Side-chain substitutions in a nanobody modelled against acyl carrier protein

The target was acyl carrier protein from the Bacteroidota/Chlorobiota group: MEDKFIDALKEALEMEDQEINFDDNFRDYDTWDSLSRLSLIAVLDSEFDVQIEDAKFAKLITVRDLYNAVVPTE

The starting nanobody, numbered sequentially rather than by an antibody scheme, was: QVQLQESGGGLVQAGGSLRLSCAASGSKFSDSILTWYRQAPGKQREWVATMEGDGDTDYASSVEGRFTLSRDNAKNTVYLQMNSLKPEDTAVYYCNLDEDDHDYWGQGTQVTVSS

Structure prediction before any mutation:
Amino acid sequence: MEDKFIDALKEALEMEDQEINFDDNFRDYDTWDSLSRLSLIAVLDSEFDVQIEDAKFAKLITVRDLYNAVVPTE
Amino acid sequence: QVQLQESGGGLVQAGGSLRLSCAASGSKFSDSILTWYRQAPGKQREWVATMEGDGDTDYASSVEGRFTLSRDNAKNTVYLQMNSLKPEDTAVYYCNLDEDDHDYWGQGTQVTVSS
């Protein structure tokens, strides 16, 4: 599940050649912009069937925060 | 073009208060989400508080009860009232405006809380 999430994130942010660390702030990535944000939202919807509300999305800081919002623990 | 300007930062003693402002041009807060973040040197950026377009607010647990968001739609400005400040609140505070999935950032305003 983590590998699938990381691959999806790399695709959305065009970071396939880069390492993503769960403690990174995803808004600080060089490729972060309005288009990559839209791509991320689309990828999370299509691959994980998750729609994150904008207000909840604003609270997410790290890649780990984003992962926990996409793959909730039961 | 949307532009954001933070102001109101400064040096204050612990237990003191400051009011930060985030003024927007080229956008209306009623259609947007405004979020305050902060970042201390060498630390991860932290979510502080968010105001939605309908006026709903939410706060990080570390600031809840001490910080209050308010907004003046006529001036297109959101305020962050910071009370009972602690040295741990020392950081550069950034406002972010999310309008139609476009992120806009201000340059930040320094808040320093001395013990």

All structures and binding effects described here were predicted by computation, not measured.

Variant 1. Asp58Glu and His102Thr, made in the starting nanobody, were together predicted to weaken binding greatly. In CDR2, Asp58 had formed a salt bridge with target Lys59; in CDR3, His102 had rested against target Ser34 and hydrogen-bonded to it. The variant gave no reliable binding pose, so the fate of these contacts was unknown. The starting design remained the template.

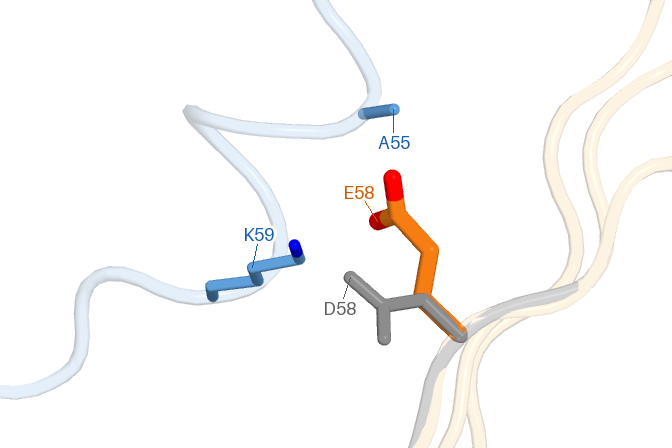
Asp58Glu laid onto the template's pose near target Ala55 and Lys59, with the old side chain gray, the new one orange and target residues blue. Dashes in these pictures mark polar contacts in a single prediction; only those that persist from model to model count as bonds in the text.

Variant 2. Thr35Ser with Asp103Tyr ranked far lower than the template. Thr35, in CDR1, had packed against target Ala58, while Asp103, in CDR3, had made a hydrogen bond to target Trp32 and a salt bridge with target Arg37. No dependable complex emerged. Losing the carboxylate was a plausible cause, although serine also lacks threonine's methyl group.

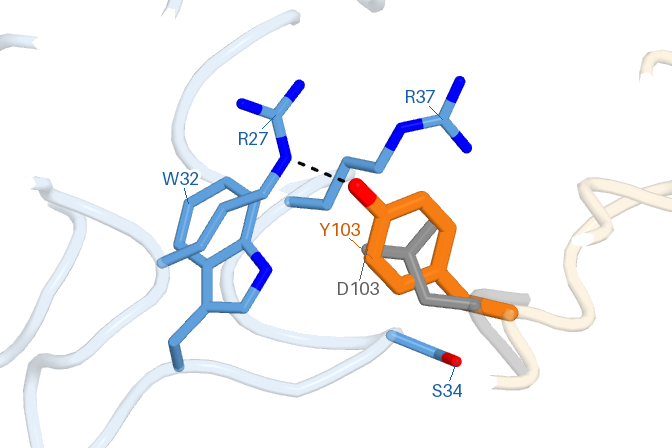
Asp103Tyr with target Arg27, Trp32, Ser34 and Arg37.

Variant 3. Thr35Ser, now paired with Asp98Ser, was predicted to bind much worse. Asp98, in CDR3, had formed a salt bridge with target Arg37 but lay near the like charge of target Asp54. Serine would remove both the attraction and the repulsion. The pose was again too uncertain to interpret, and neither substitution was kept.

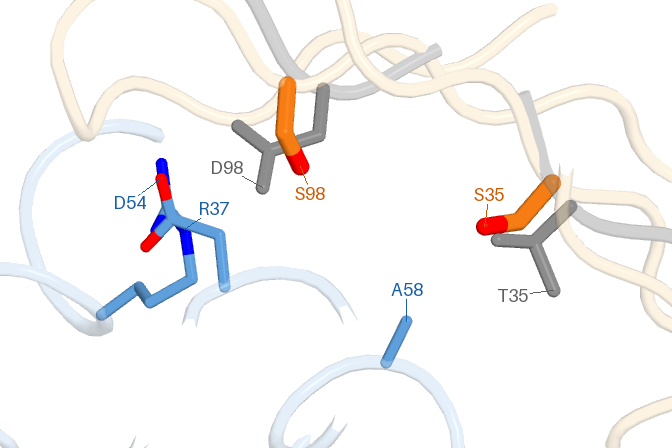
Asp98Ser and Thr35Ser with target Arg37, Asp54 and Ala58.

Variant 4. Ile33Leu and Asp98Trp were predicted to strengthen binding. In CDR1, Leu33 kept isoleucine's contact with target Asp54 and added target Ala55. Trp98 gave up the salt bridge but lay against target Arg37, Leu38 and Asp54, hydrogen-bonding to the last. A broad, neutral ring with a hydrogen-bond donor probably suited this mixed surface, though its share of the gain was not isolated.

Elsewhere, framework Gln44 gained a hydrogen bond to target Asn25, and the binder's Asp103 backbone gained one to target Ser34. Binder Thr35 lost its packing, and Asp101 in CDR3 lost both a salt bridge with target Arg37 and its unfavorable proximity to target Asp54. This variant became the template.

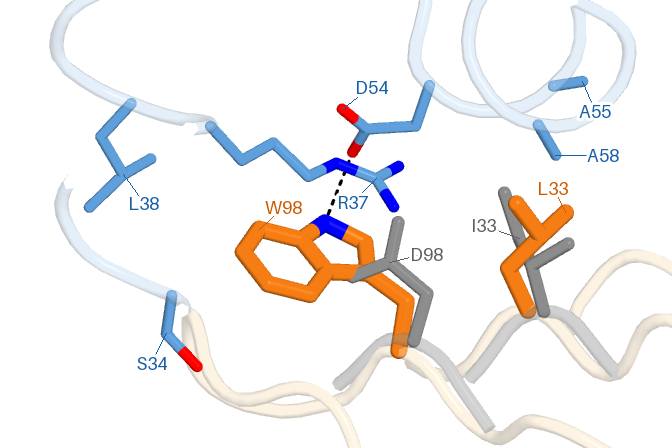
Asp98Trp and Ile33Leu with target Ser34, Arg37, Leu38, Asp54, Ala55 and Ala58.

Variant 5. Thr35Ala plus Glu52Gln left the ranking essentially unchanged. Alanine lost what had become a marginal contact with target Ala58, and in CDR2, Gln52 only grazed target Ala55, against which glutamate had packed. Binder His102 gained contact with target Leu35, and binder Asp103 rearranged against target Ser34. The small losses and gains may have cancelled, and the template was retained.

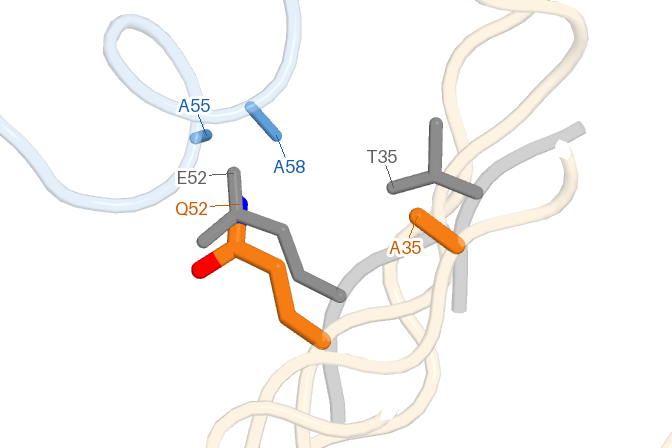
Glu52Gln and Thr35Ala with target Ala55 and Ala58.

Variant 6. The combination of Asp58Phe and Asp103Glu ranked higher. Phe58 gave up the salt bridge with target Lys59 and made no lasting contact in its place. Glu103 preserved the salt bridge with target Arg37 and the backbone hydrogen bond to target Ser34, while also pairing with target Arg27 and hydrogen-bonding to target Trp32. The extra methylene apparently let one carboxylate reach both arginines, a likely but unproven source of the gain. Both substitutions entered the template.

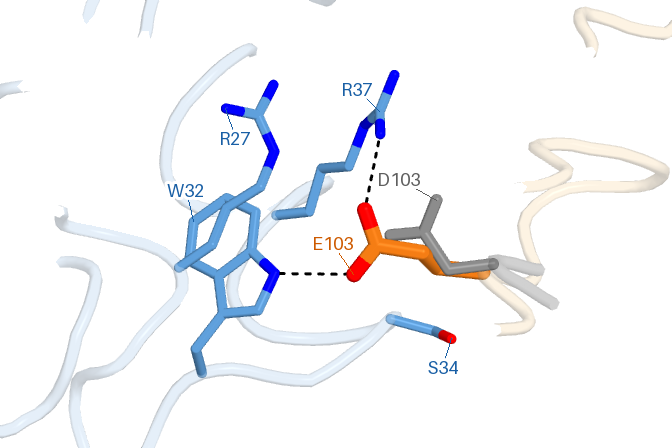
Asp103Glu with target Arg27, Trp32, Ser34 and Arg37.

Variant 7. Trp98His together with Asp101Gln was predicted to weaken binding sharply. Trp98 had spanned target Arg37, Leu38 and Asp54, and Asp101 had packed against target Leu38. Histidine's smaller ring may have covered too little of this patch, but without a credible pose the two effects could not be separated.

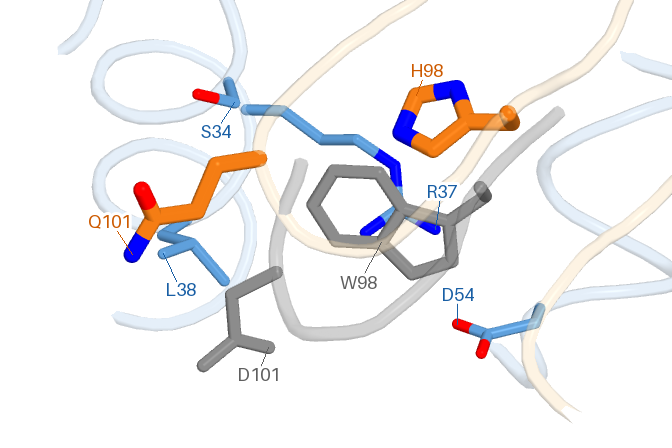
Trp98His and Asp101Gln with target Ser34, Arg37, Leu38 and Asp54.

Variant 8. With Thr50Ser and Phe58Tyr, both in CDR2, the nanobody was predicted to bind better. Ser50, like threonine, merely brushed target Ala58. Tyr58 settled against target Ala55, a contact phenylalanine had not maintained. Its slightly greater reach may have helped, although a contribution from serine could not be excluded. The pair was carried forward as the new template.

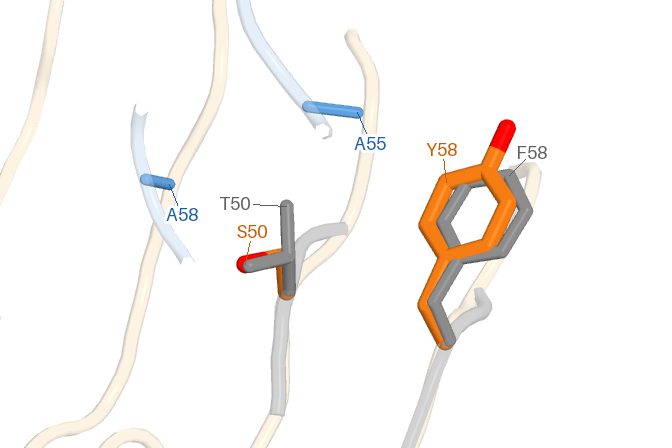
Phe58Tyr and Thr50Ser with target Ala55 and Ala58.

Variant 9. Tyr58Asp and Asp100Gly ranked lower than this template. Asp58 recovered the salt bridge with target Lys59 at the expense of packing on target Ala55, while position 100, in CDR3, had no persistent contact before or after. An exposed ion pair competes with water and may have been worth less than the ring, but glycine could also have loosened the loop.

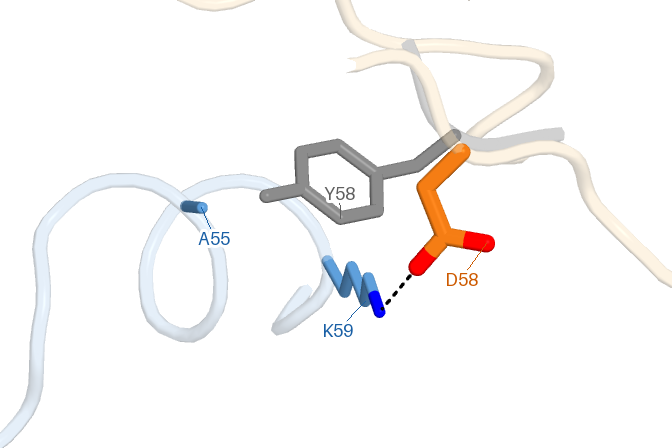
Tyr58Asp with target Ala55 and Lys59.

Variant 10. Combining Asp100Gly with Asp101Ile was predicted to weaken binding. Gly100 again made no stable contact, and Ile101 lay against target Leu38 as aspartate had. Placing a hydrophobic side chain beside leucine might have seemed favorable, and the contacts did not explain the decline.

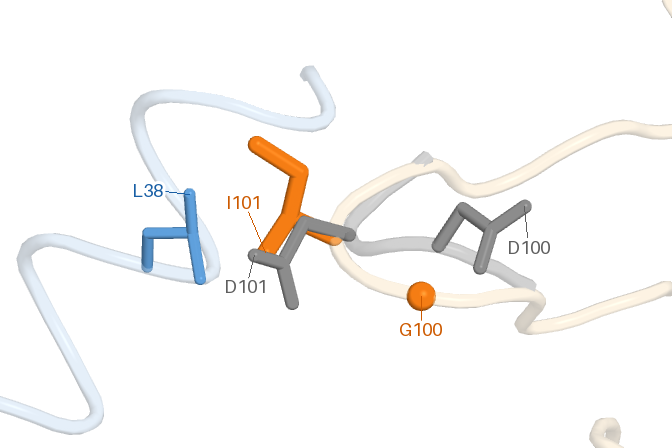
Asp101Ile and Asp100Gly with target Leu38.

Variant 11. Asp31Glu with His102Gly ranked far lower. Neither acid at position 31, in CDR1, engaged the target steadily, and Gly102 only skimmed target Ser34, as histidine did in this template. Neighboring binder Asp101, however, lost its packing on target Leu38, hinting that the flexible glycine had disturbed CDR3.

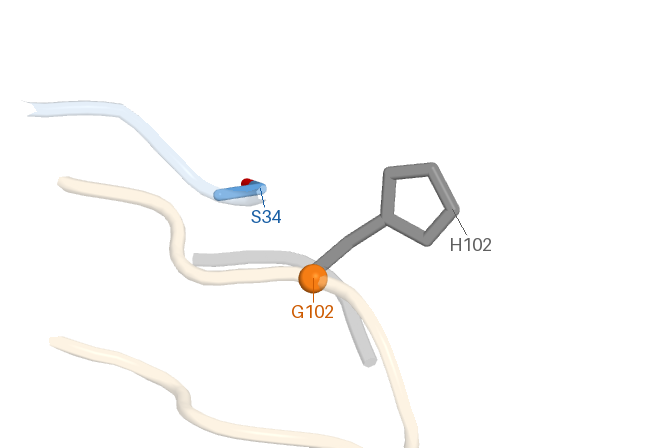
His102Gly with target Ser34.

Variant 12. Asp101Ile and His102Gly together were predicted to bind much worse than the template. Position 101 still packed against target Leu38, and position 102 kept its glancing contact with target Ser34. These unchanged contacts left the loss unexplained, though the original pair may have supported the loop's shape.

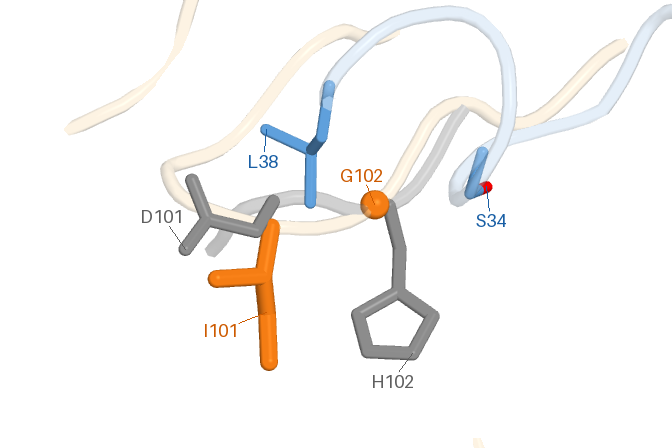
Asp101Ile and His102Gly with target Ser34 and Leu38.

Variant 13. Pairing Tyr58Asp with Asp101Ile lowered the ranking steeply. Asp58 again traded packing on target Ala55 for a salt bridge with target Lys59, and Ile101 stayed against target Leu38. Each substitution had fared less badly alongside Asp100Gly, suggesting that two separate costs had added up.

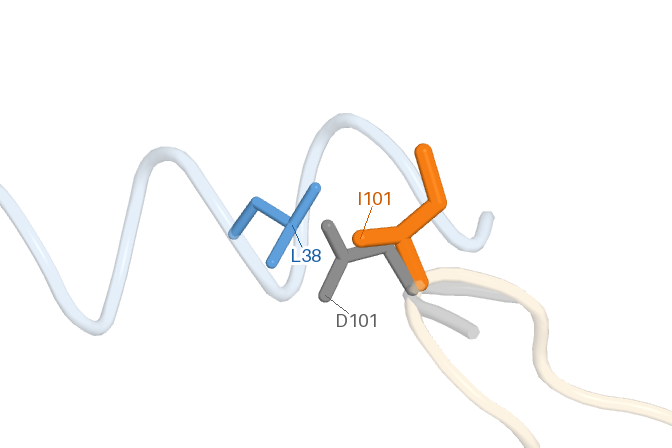
Asp101Ile with target Leu38.

Variant 14. Phe29Ile and Asp101Ile were predicted to weaken binding greatly. Position 29, in CDR1, had no sustained target contact with either side chain. Ile101 retained the contact with target Leu38, and binder Glu52 gained packing on target Ala55. Nothing here accounted for the drop, but isoleucine at 101 had now ranked lower with four different partners.

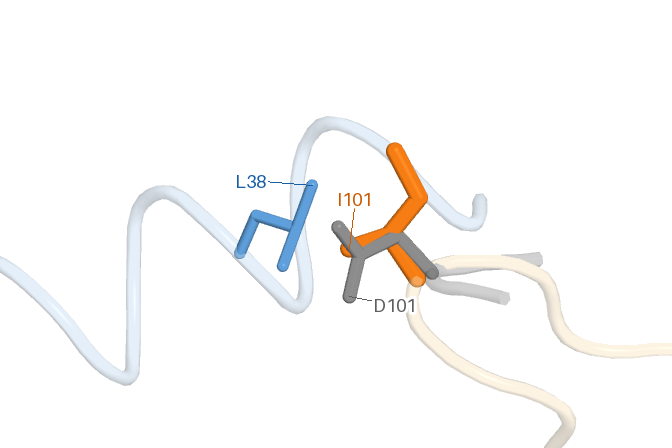
Asp101Ile beside target Leu38.

Variant 15. The variant carrying Leu33Tyr and Tyr58Ser was predicted to bind worse. Tyr33 kept leucine's contacts with target Asp54 and Ala55 and extended to target Ala58, whereas Ser58 lost hold of target Ala55. The decline was consistent with a preference for a ring at binder position 58, although Tyr33 may itself have been too bulky.

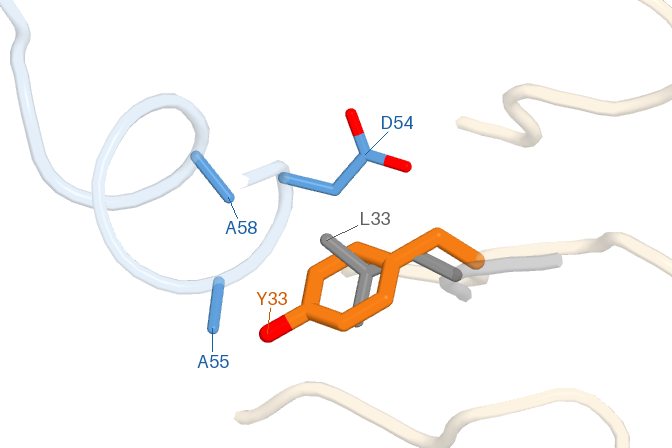
Leu33Tyr with target Asp54, Ala55 and Ala58.

Variant 16. Asp54Phe, in the binder's CDR2, ranked lower when combined with His102Gly. Binder position 54 made no consistent contact as either residue, and position 102 still only grazed target Ser34. The contacts offered no explanation, though the result matched the other replacements of His102. The template was unchanged.

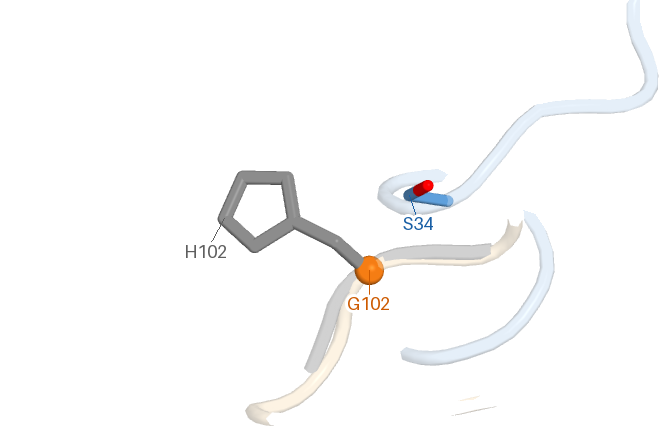
His102Gly beside target Ser34.

The best design was variant 8, which differed from the start by Ile33Leu, Thr50Ser, Asp58Tyr, Asp98Trp and Asp103Glu. It was predicted to bind far better than the starting nanobody, with moderate confidence in the modelled interface.

Its sequence was: QVQLQESGGGLVQAGGSLRLSCAASGSKFSDSLLTWYRQAPGKQREWVASMEGDGDTYYASSVEGRFTLSRDNAKNTVYLQMNSLKPEDTAVYYCNLWEDDHEYWGQGTQVTVSS

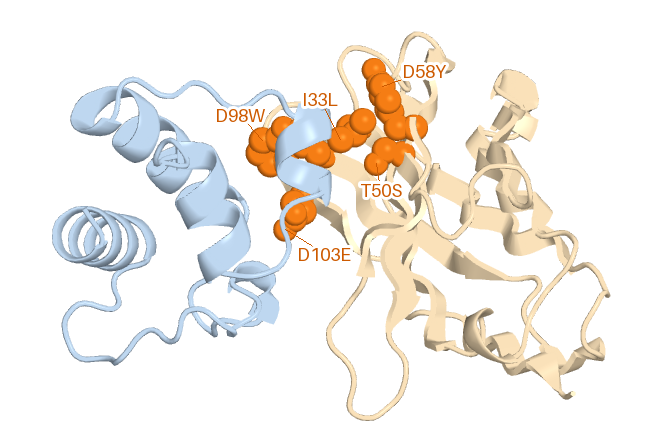
The whole final complex, with the target pale blue, the binder pale orange and side chains that differ from the start as orange spheres.

Taken together, the predictions favored two features in CDR3: a large aromatic hydrogen-bond donor, Trp98, across target Arg37, Leu38 and Asp54, and a long acidic side chain, Glu103, reaching target Arg27, Arg37 and Trp32. They also favored aliphatic Leu33 against target Asp54 and Ala55, and aromatic Tyr58 against target Ala55. Because substitutions came in pairs, these individual preferences remained inferences.

Framework residues, which were never varied, carried the rest of the interface. Binder Tyr37 hydrogen-bonded to the backbone of target Ala58 and packed on that residue and target Ile61. Binder Gln44 hydrogen-bonded to target Asn25 and the target Asp23 backbone, lying against target Ile61 and Thr62. Binder Arg45 paired with target Asp28, while binder Trp47 and Trp105 covered target Lys59 and Arg27, respectively.

The predictions argued against shrinking Trp98, removing the charge at binder position 103, or trading Tyr58 for a small polar residue, even to regain a salt bridge. They also favored keeping the binder's Asp101 and His102: despite their modest contacts, every variant that replaced either ranked lower.